Q: How does a small protein grip a site made mostly of loops, where greasy side chains lie among positive charges and exposed backbone? The target is an ASCH domain-containing protein from Actinomycetes, and the design is a 63-residue minibinder.

Target: MTIDTTRSARPTQSCRALSVRRPWANLIVAGYKTVENRTWSTSYRGDLLIHAGKNWDHDGPISALAQGIVGFASPGRCPGGYLGVVRLVDVHPAAGCCAPWGHQGPGVFHWVLTDAVELAAPVPGPGRLGLYRPPAGIMVVR

Starting binder: MKIDRFTVFLTDEQHHRAFQEGETPPSVAAVIEEYGVQEDDIDVESVERVDGLYKVKFLVYYD

Predicted structure:
């Protein structure tokens, strides 16, 4: 079994997954990045399994350092795959809010994330576009 | 690693099914197949509303 079964677990059928570029995904599951920016919204609220995609966003290390956050400067320190879970508690249009992580501009939605928990180890696997059903065998534990 | 851009126009239904239900639009699936990549090698660069459709620009990362 690739996940710890000795802890309280919530079934993944009520959980959704979201693929995020590195190191943004890594910053999210570490609990630093509390707002994700998307050009689309959702009525979904609840657990969100974070997948770290293959792609590296060079703005990520710059943004992290601007907040005094170290350790996210290179791909070698930011694993890919399924990293952890957060709770999606709110989605709203950007309105000069959610600094420092919230971007501004027309069509931008702020996805507000709390309660980040990392998996014991990253689980390899591909991501998908949008919100999707998590792969079987990944357990969300709080 | 190489990066290309492509654009698709999606109806409201296609946009909803892709982003809320995980159903890859046929036009996006065709590009994934053409490049020989996986869906998570594709990122949304921008979305705008044009003439009753969603104009969605993507980045595709490939070798």
């Amino acid at each position: 079994m690739t996940i710890d079964t000795t802890r309280s677990a919530r079934p993944t059928q009520s959980c959704r997954a979201l693929s995020v570029r590195r190191p943004w995904a890594n910053l999210i599951v570490a609990g630093y990045k509390t707002v994700e920016n998307r050009t689309w919204s959702t009525s979904y609220r609840g657990d969100l399994l974070i997948h770290a995609g293959k792609n590296w966003d060079h703005d990520g290390p710059i943004s992290a350092l601007a907040q005094g956050i170290v350790g996210f400067a290179s791909p070698g320190r930011c694993p890919g795959g399924y990293l952890g879970v957060v709770r999606l508690v709110d989605v709203h249009p950007a309105a000069g809010c959610c600094a420092p992580w919230g971007h501004q501009g027309p069509g931008v939605f702020h996805w507000v994330l709390t309660d980040a928990v990392e998996l014991a180890a990253p689980v390899p696997g591909p991501g998908r576009l949008g919100l999707y059903r998590p792969p079987a065998g990944i357990m969300v534990v709080r | 690693m190489k990066i290309d851009r492509f654009t698709v126009f999606l109806t409201d239904e296609q946009h909803h099914r892709a982003f809320q239900e995980g159903e890859t639009p046929p036009s996006v699936a065709a590009v994934i197949e053409e490049y020989g990549v996986q869906e998570d090698d594709i990122d949304v660069e921008s979305v705008e509303r044009v003439d009753g459709l969603y104009k969605v620009k993507f980045l595709v990362y490939y070798d």

A: It has to cover nonpolar surface while giving partners to any polar groups it takes away from water. All structures and binding changes here are computed, not measured. Each mutant is compared with the baseline, the best design so far.

Q: True or false: p.Tyr61His would boost the binder's affinity.

A: Tyr61, in the binder's third strand, rests against target Asn55. False; predicted affinity stays level. Histidine keeps that contact and adds a hydrogen bond to it, while binder Gly22 loses its bond to target Arg128. The changes may cancel.

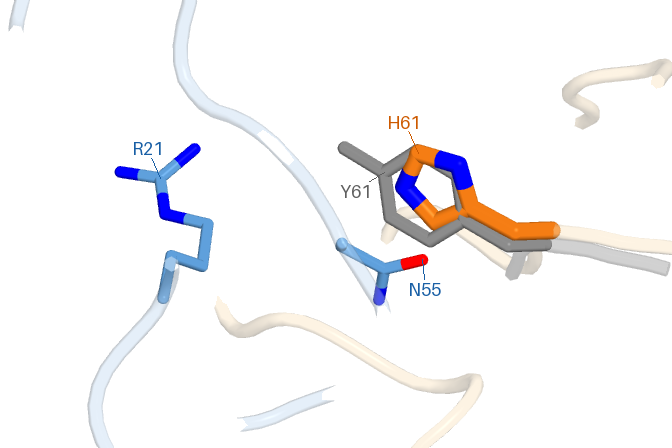
Binder p.Tyr61His near target Arg21 and Asn55, with the old side chain gray, the new one orange and target residues blue. Only one of the repeated predictions is pictured each time, with dashes for its possible hydrogen bonds; only those that persist from model to model count as bonds in the text.

Q: Explain what p.Gln20Gly does to binding.

A: Gln20, in the binder's first helix, touches target Trp40 and hydrogen-bonds to Thr42 and the Ser41 backbone. Predicted binding is essentially unchanged. Those contacts go, but glycine's backbone bonds to target Arg16, and binder Val47 engages target Thr39 and Trp40, possibly compensating.

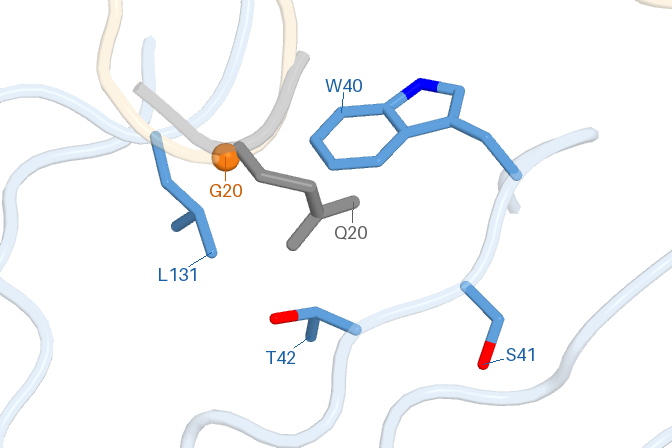
Binder p.Gln20Gly beside target Trp40, Ser41 and Thr42.

Q: Does p.Phe19Tyr make the binder stick better?

A: Phe19, in the same helix, lies against target Trp40 and Leu129, and its backbone bonds to that of Leu131. No, predicted binding is worse. The mutant cannot be placed reliably, so its contacts are unknown; the added hydroxyl may suit these nonpolar neighbors poorly.

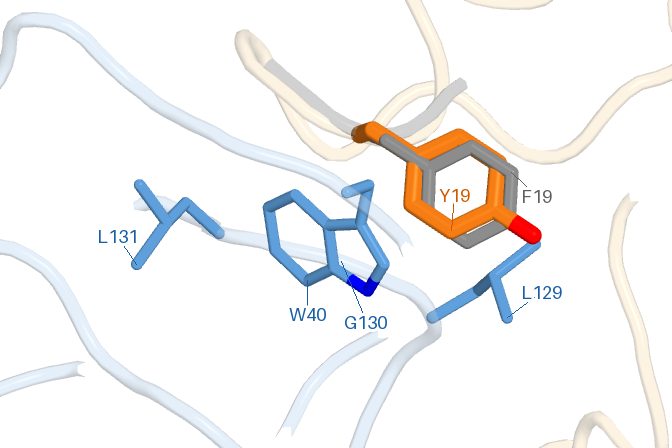
Binder p.Phe19Tyr with target Trp40, Leu129 and Leu131.

Q: Does p.Val47Ile bind better or worse than the baseline?

A: Val47, in the binder's second strand, only grazes target Thr39. Better; predicted binding improves, and this becomes the baseline. Isoleucine reaches target Trp40, so its extra carbon probably adds useful nonpolar contact. Binder Tyr61 also gains a hydrogen bond to target Arg21, while binder Asp43 loses its bond to target Asn55.

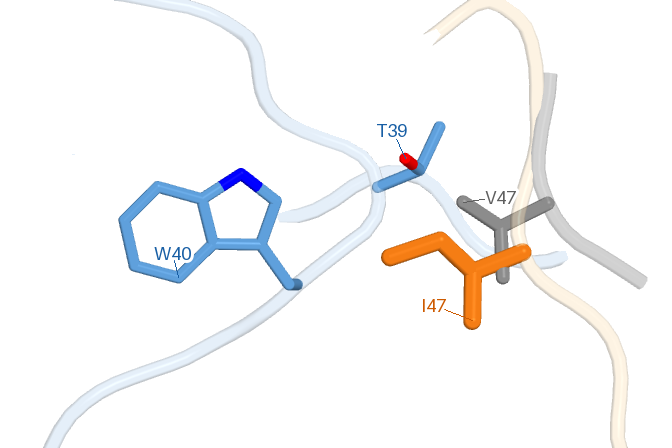
Binder p.Val47Ile beside target Thr39 and Trp40.

Q: Tell me whether p.Tyr61Phe improves affinity.

A: Binder Tyr61 now bonds to target Arg21 and leans on Asn55. No, computed affinity is steady. Phenylalanine keeps the packing without the hydrogen bond, suggesting that the hydroxyl contributes little.

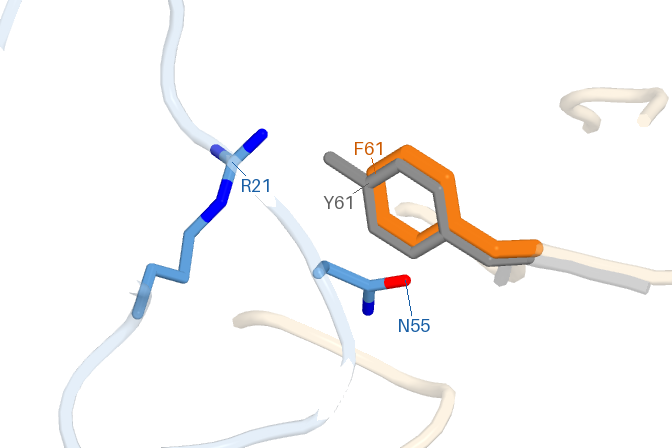
Binder p.Tyr61Phe near target Arg21 and Asn55.

Q: True or false: p.Phe19Ala would raise affinity.

A: This removes the binder ring that meets target Trp40 and Leu129. False; predicted affinity falls sharply. No dependable bound arrangement emerges, but a methyl group is presumably too small to span those side chains.

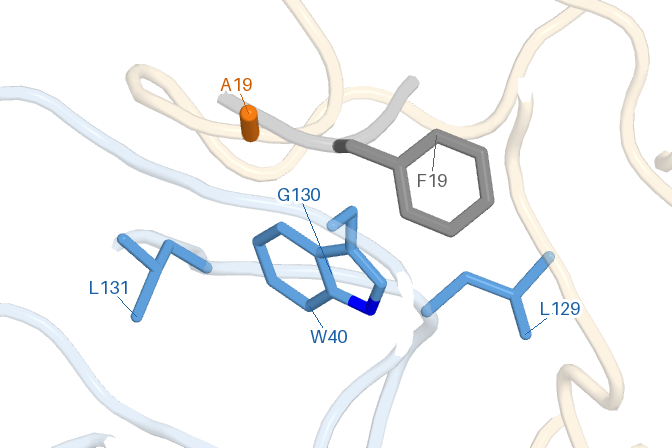
Binder p.Phe19Ala with target Trp40, Leu129 and Leu131.

Q: What does p.Gly22Phe do to binding?

A: Gly22, in a binder loop, bonds through its backbone to target Arg128 and Leu131. The replacement severely impairs predicted binding. The ring contacts target Leu131, Tyr132 and Arg133, and binder Glu39 gains a salt bridge to target Arg128. However, the backbone bond to Leu131 disappears, as does one between binder Gln20 and target Arg16. Making room for the ring probably spoils a close backbone fit.

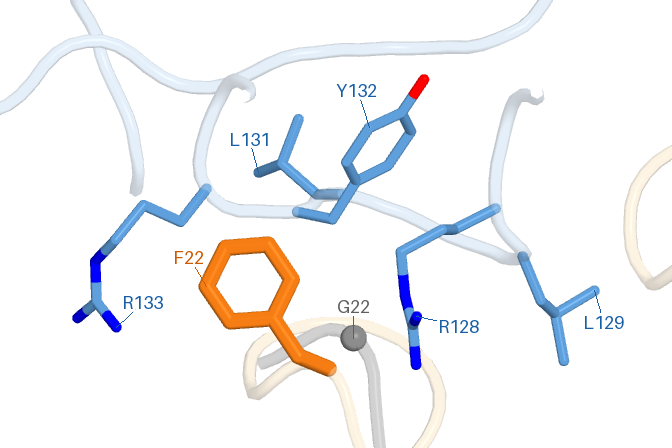
Binder p.Gly22Phe among target Arg128, Leu131, Tyr132 and Arg133.

Q: Does the binder hold on better with p.Phe19Trp?

A: Binder Phe19 sits against target Trp40 and Leu129. No, modelled binding weakens. Tryptophan keeps target Trp40 and the Leu131 backbone bond but meets Gly130 instead of Leu129. Binder Asp40 loses its bond to target Gly127, and binder Asp43 shifts its packing from target Arg21 to Asn55. The larger ring seems to unsettle the surrounding fit.

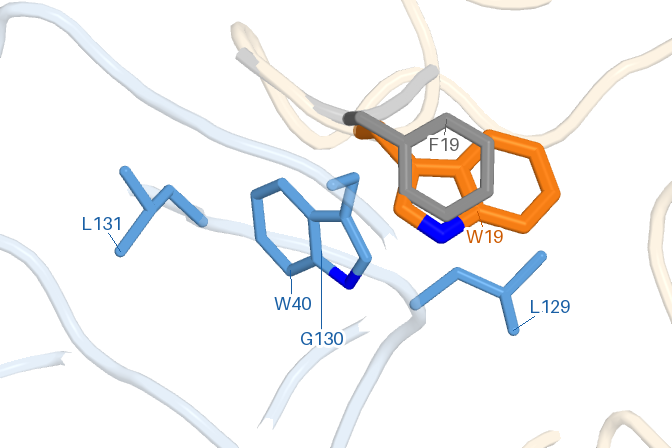
Binder p.Phe19Trp with target Trp40, Leu129 and Gly130.

Q: Is p.Gln20Phe better or worse than the baseline?

A: Binder Gln20 bonds to target Ser41 and Thr42 and, through its backbone, Arg16. Much worse; predicted binding drops steeply. Phenylalanine only brushes these residues, and binder Gly22 loses its backbone bond to target Leu131. Since glycine is tolerated here, bulk is a likelier cause than the missing amide.

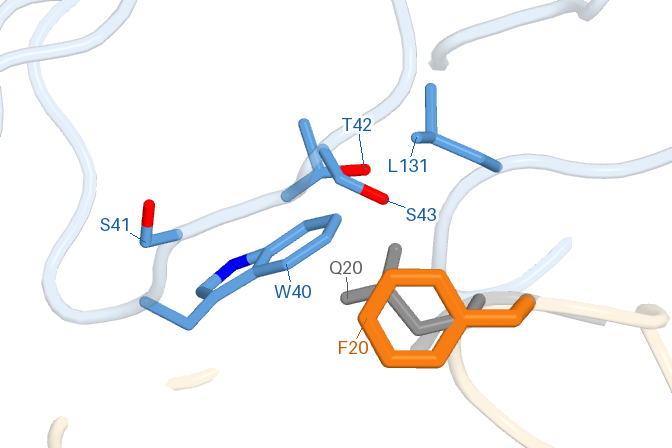
Binder p.Gln20Phe beside target Ser41, Thr42 and Leu131.

Q: Does p.Phe19Glu improve affinity?

A: The binder's original ring covers target Trp40 and Leu129. No, computed affinity drops a long way. The mutant's placement is uncertain, but pressing a carboxylate against nonpolar surface would probably cost it favorable contact with water.

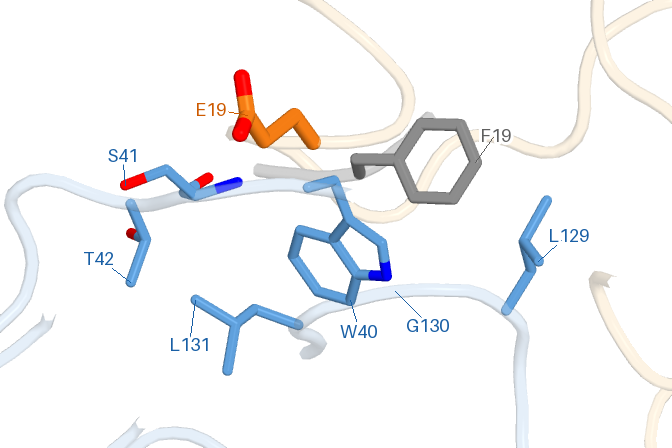
Binder p.Phe19Glu, overlaid on the baseline's pose, near target Trp40, Leu129 and Leu131.

Q: True or false: p.Val44Ala would boost affinity.

A: Val44, in the binder's second strand, makes only glancing contact with target Thr39 and Leu129. True; predicted affinity rises greatly, and Ala44 joins Ile47 in the baseline. Its backbone now hydrogen-bonds to target Thr39. Binder Met1 and Asp41 engage target Asn55, and binder Glu21 gains a backbone bond to target Leu131. In exchange, binder Glu39 loses its bond to target Leu129, and binder Asp40 and Asp43 lose packing against target Pro126 and Arg21, respectively. The smaller side chain may let the strand settle closer, adjusting the whole interface.

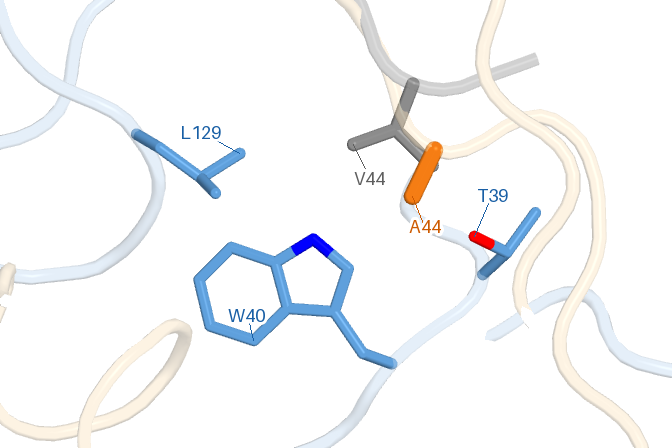
Binder p.Val44Ala near target Thr39, Trp40 and Leu129.

Q: Explain how p.Glu39Pro affects binding.

A: Glu39, in a binder loop, lies along target Arg128 and forms a salt bridge with it. The replacement enhances predicted binding and is carried forward. Proline gives up the charge pair but still touches Arg128, which binder Asp40 now contacts too. Its ring restricts the backbone, perhaps holding the loop in a suitable shape.

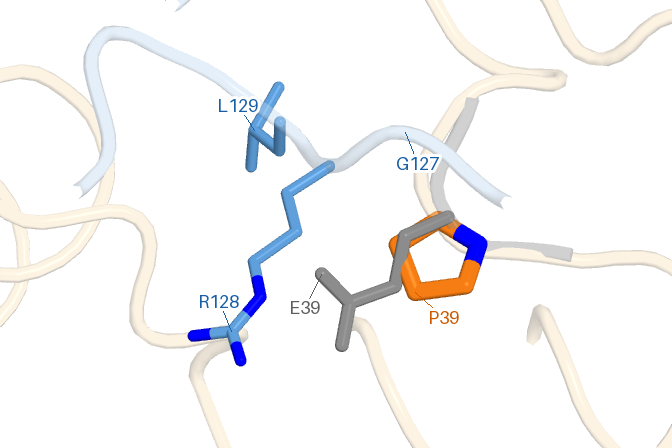
Binder p.Glu39Pro beside target Gly127, Arg128 and Leu129.

Q: Does p.Ser46Asn make the binder stick better?

A: Ser46, in the binder's second strand, scarcely reaches target Thr39. No, predicted binding stays roughly where it is. Asparagine makes the same marginal contact, so there is probably little to gain or lose.

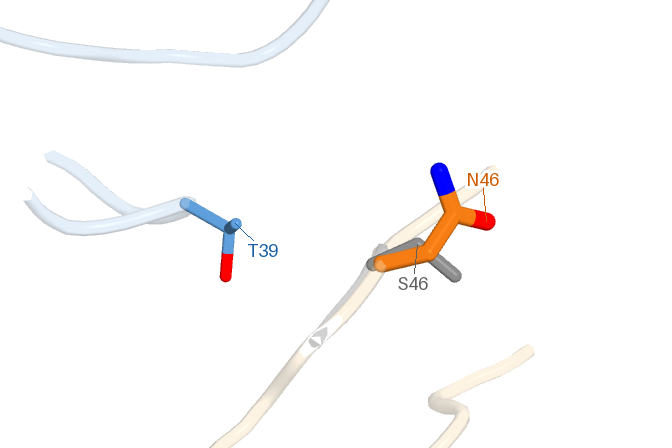
Binder p.Ser46Asn near target Thr39.

Q: If I order p.Glu45Asp, should I expect better or worse binding?

A: Neighboring binder Glu45 also just skims target Thr39. Neither; predicted binding is about the same. Aspartate keeps the charge and the faint contact, suggesting that the extra length matters little.

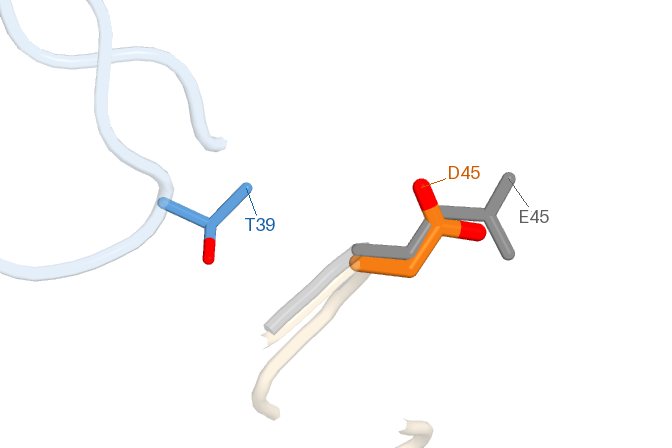
Binder p.Glu45Asp near target Thr39.

Q: Tell me whether p.Phe19Met improves affinity.

A: Binder Phe19 still spans target Trp40 and Leu129. No, predicted affinity drops. Methionine retains target Trp40 and the Leu131 backbone bond but loses Leu129. A flexible nonpolar chain apparently cannot fill the space as the flat ring does.

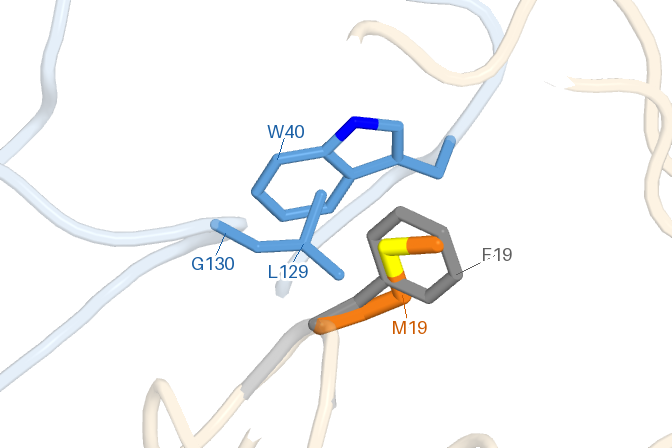
Binder p.Phe19Met with target Trp40, Leu129 and Gly130.

Q: True or false: p.Ile47Leu would increase affinity.

A: Binder Ile47 rests on target Trp40. False; computed affinity goes down. Leucine loses that contact and only grazes target Thr39. The isomers are the same size, so the position of the branch probably decides whether the side chain reaches the ring.

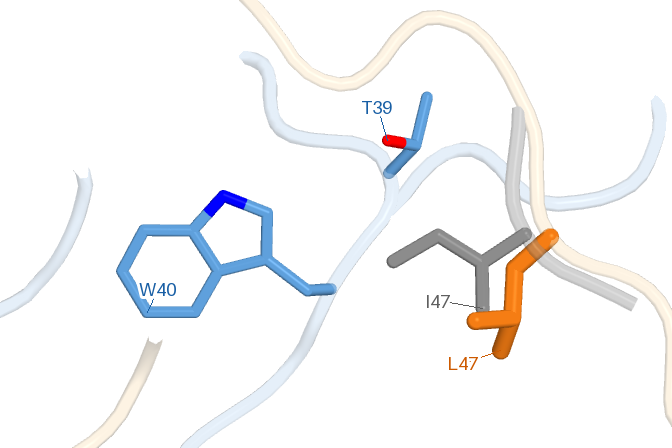
Binder p.Ile47Leu beside target Thr39 and Trp40.

Q: Explain what p.Gln20Ile does to binding.

A: Binder Gln20 hydrogen-bonds to target Thr42 and the Ser41 backbone. The replacement greatly impairs predicted binding. There is no trustworthy pose to explain why, though, as with phenylalanine, nonpolar bulk may fit badly against this polar patch.

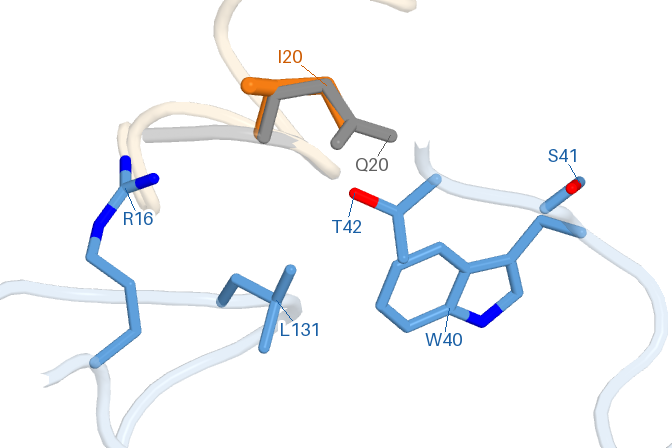
Binder p.Gln20Ile near target Arg16, Ser41 and Thr42.

Q: Which design comes out best overall?

A: The one combining p.Val47Ile, p.Val44Ala and p.Glu39Pro. It is predicted to bind far better than the start, and its interface is modelled with confidence.

Final binder: MKIDRFTVFLTDEQHHRAFQEGETPPSVAAVIEEYGVQPDDIDAESIERVDGLYKVKFLVYYD

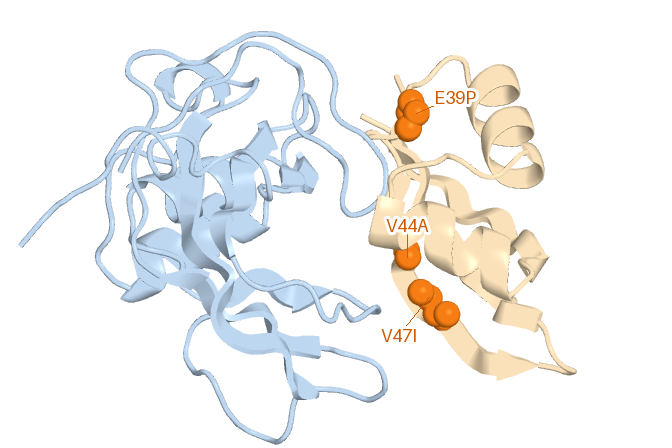
The final complex, with the target pale blue, the binder pale orange and side chains that differ from the start as orange spheres.

Q: What does this target want from a binder?

A: The predictions favor closely fitted nonpolar contact with target Trp40 and Leu129. Binder Phe19 touches both, and the smaller, larger, more polar and more flexible alternatives tried all fare worse. Binder Ile47 suits Trp40 better than valine or leucine, while binder Ile42 and Phe58 also cover Leu129.

They also favor residues that appear to help the backbone fit: glycine at binder position 22, alanine at 44 and proline at 39. Position 20 accepts glutamine or glycine, but bulky nonpolar side chains are best avoided there, as is a large ring at 22.

Around this core, binder Asp41 and Asp43 pair with target Lys54 and Arg21, and binder Asp40 bonds to the target's Gly127 backbone, although no mutant tests these aspartates directly. Binder positions 45, 46 and 61 tolerate the modest replacements tried, with no predicted gain.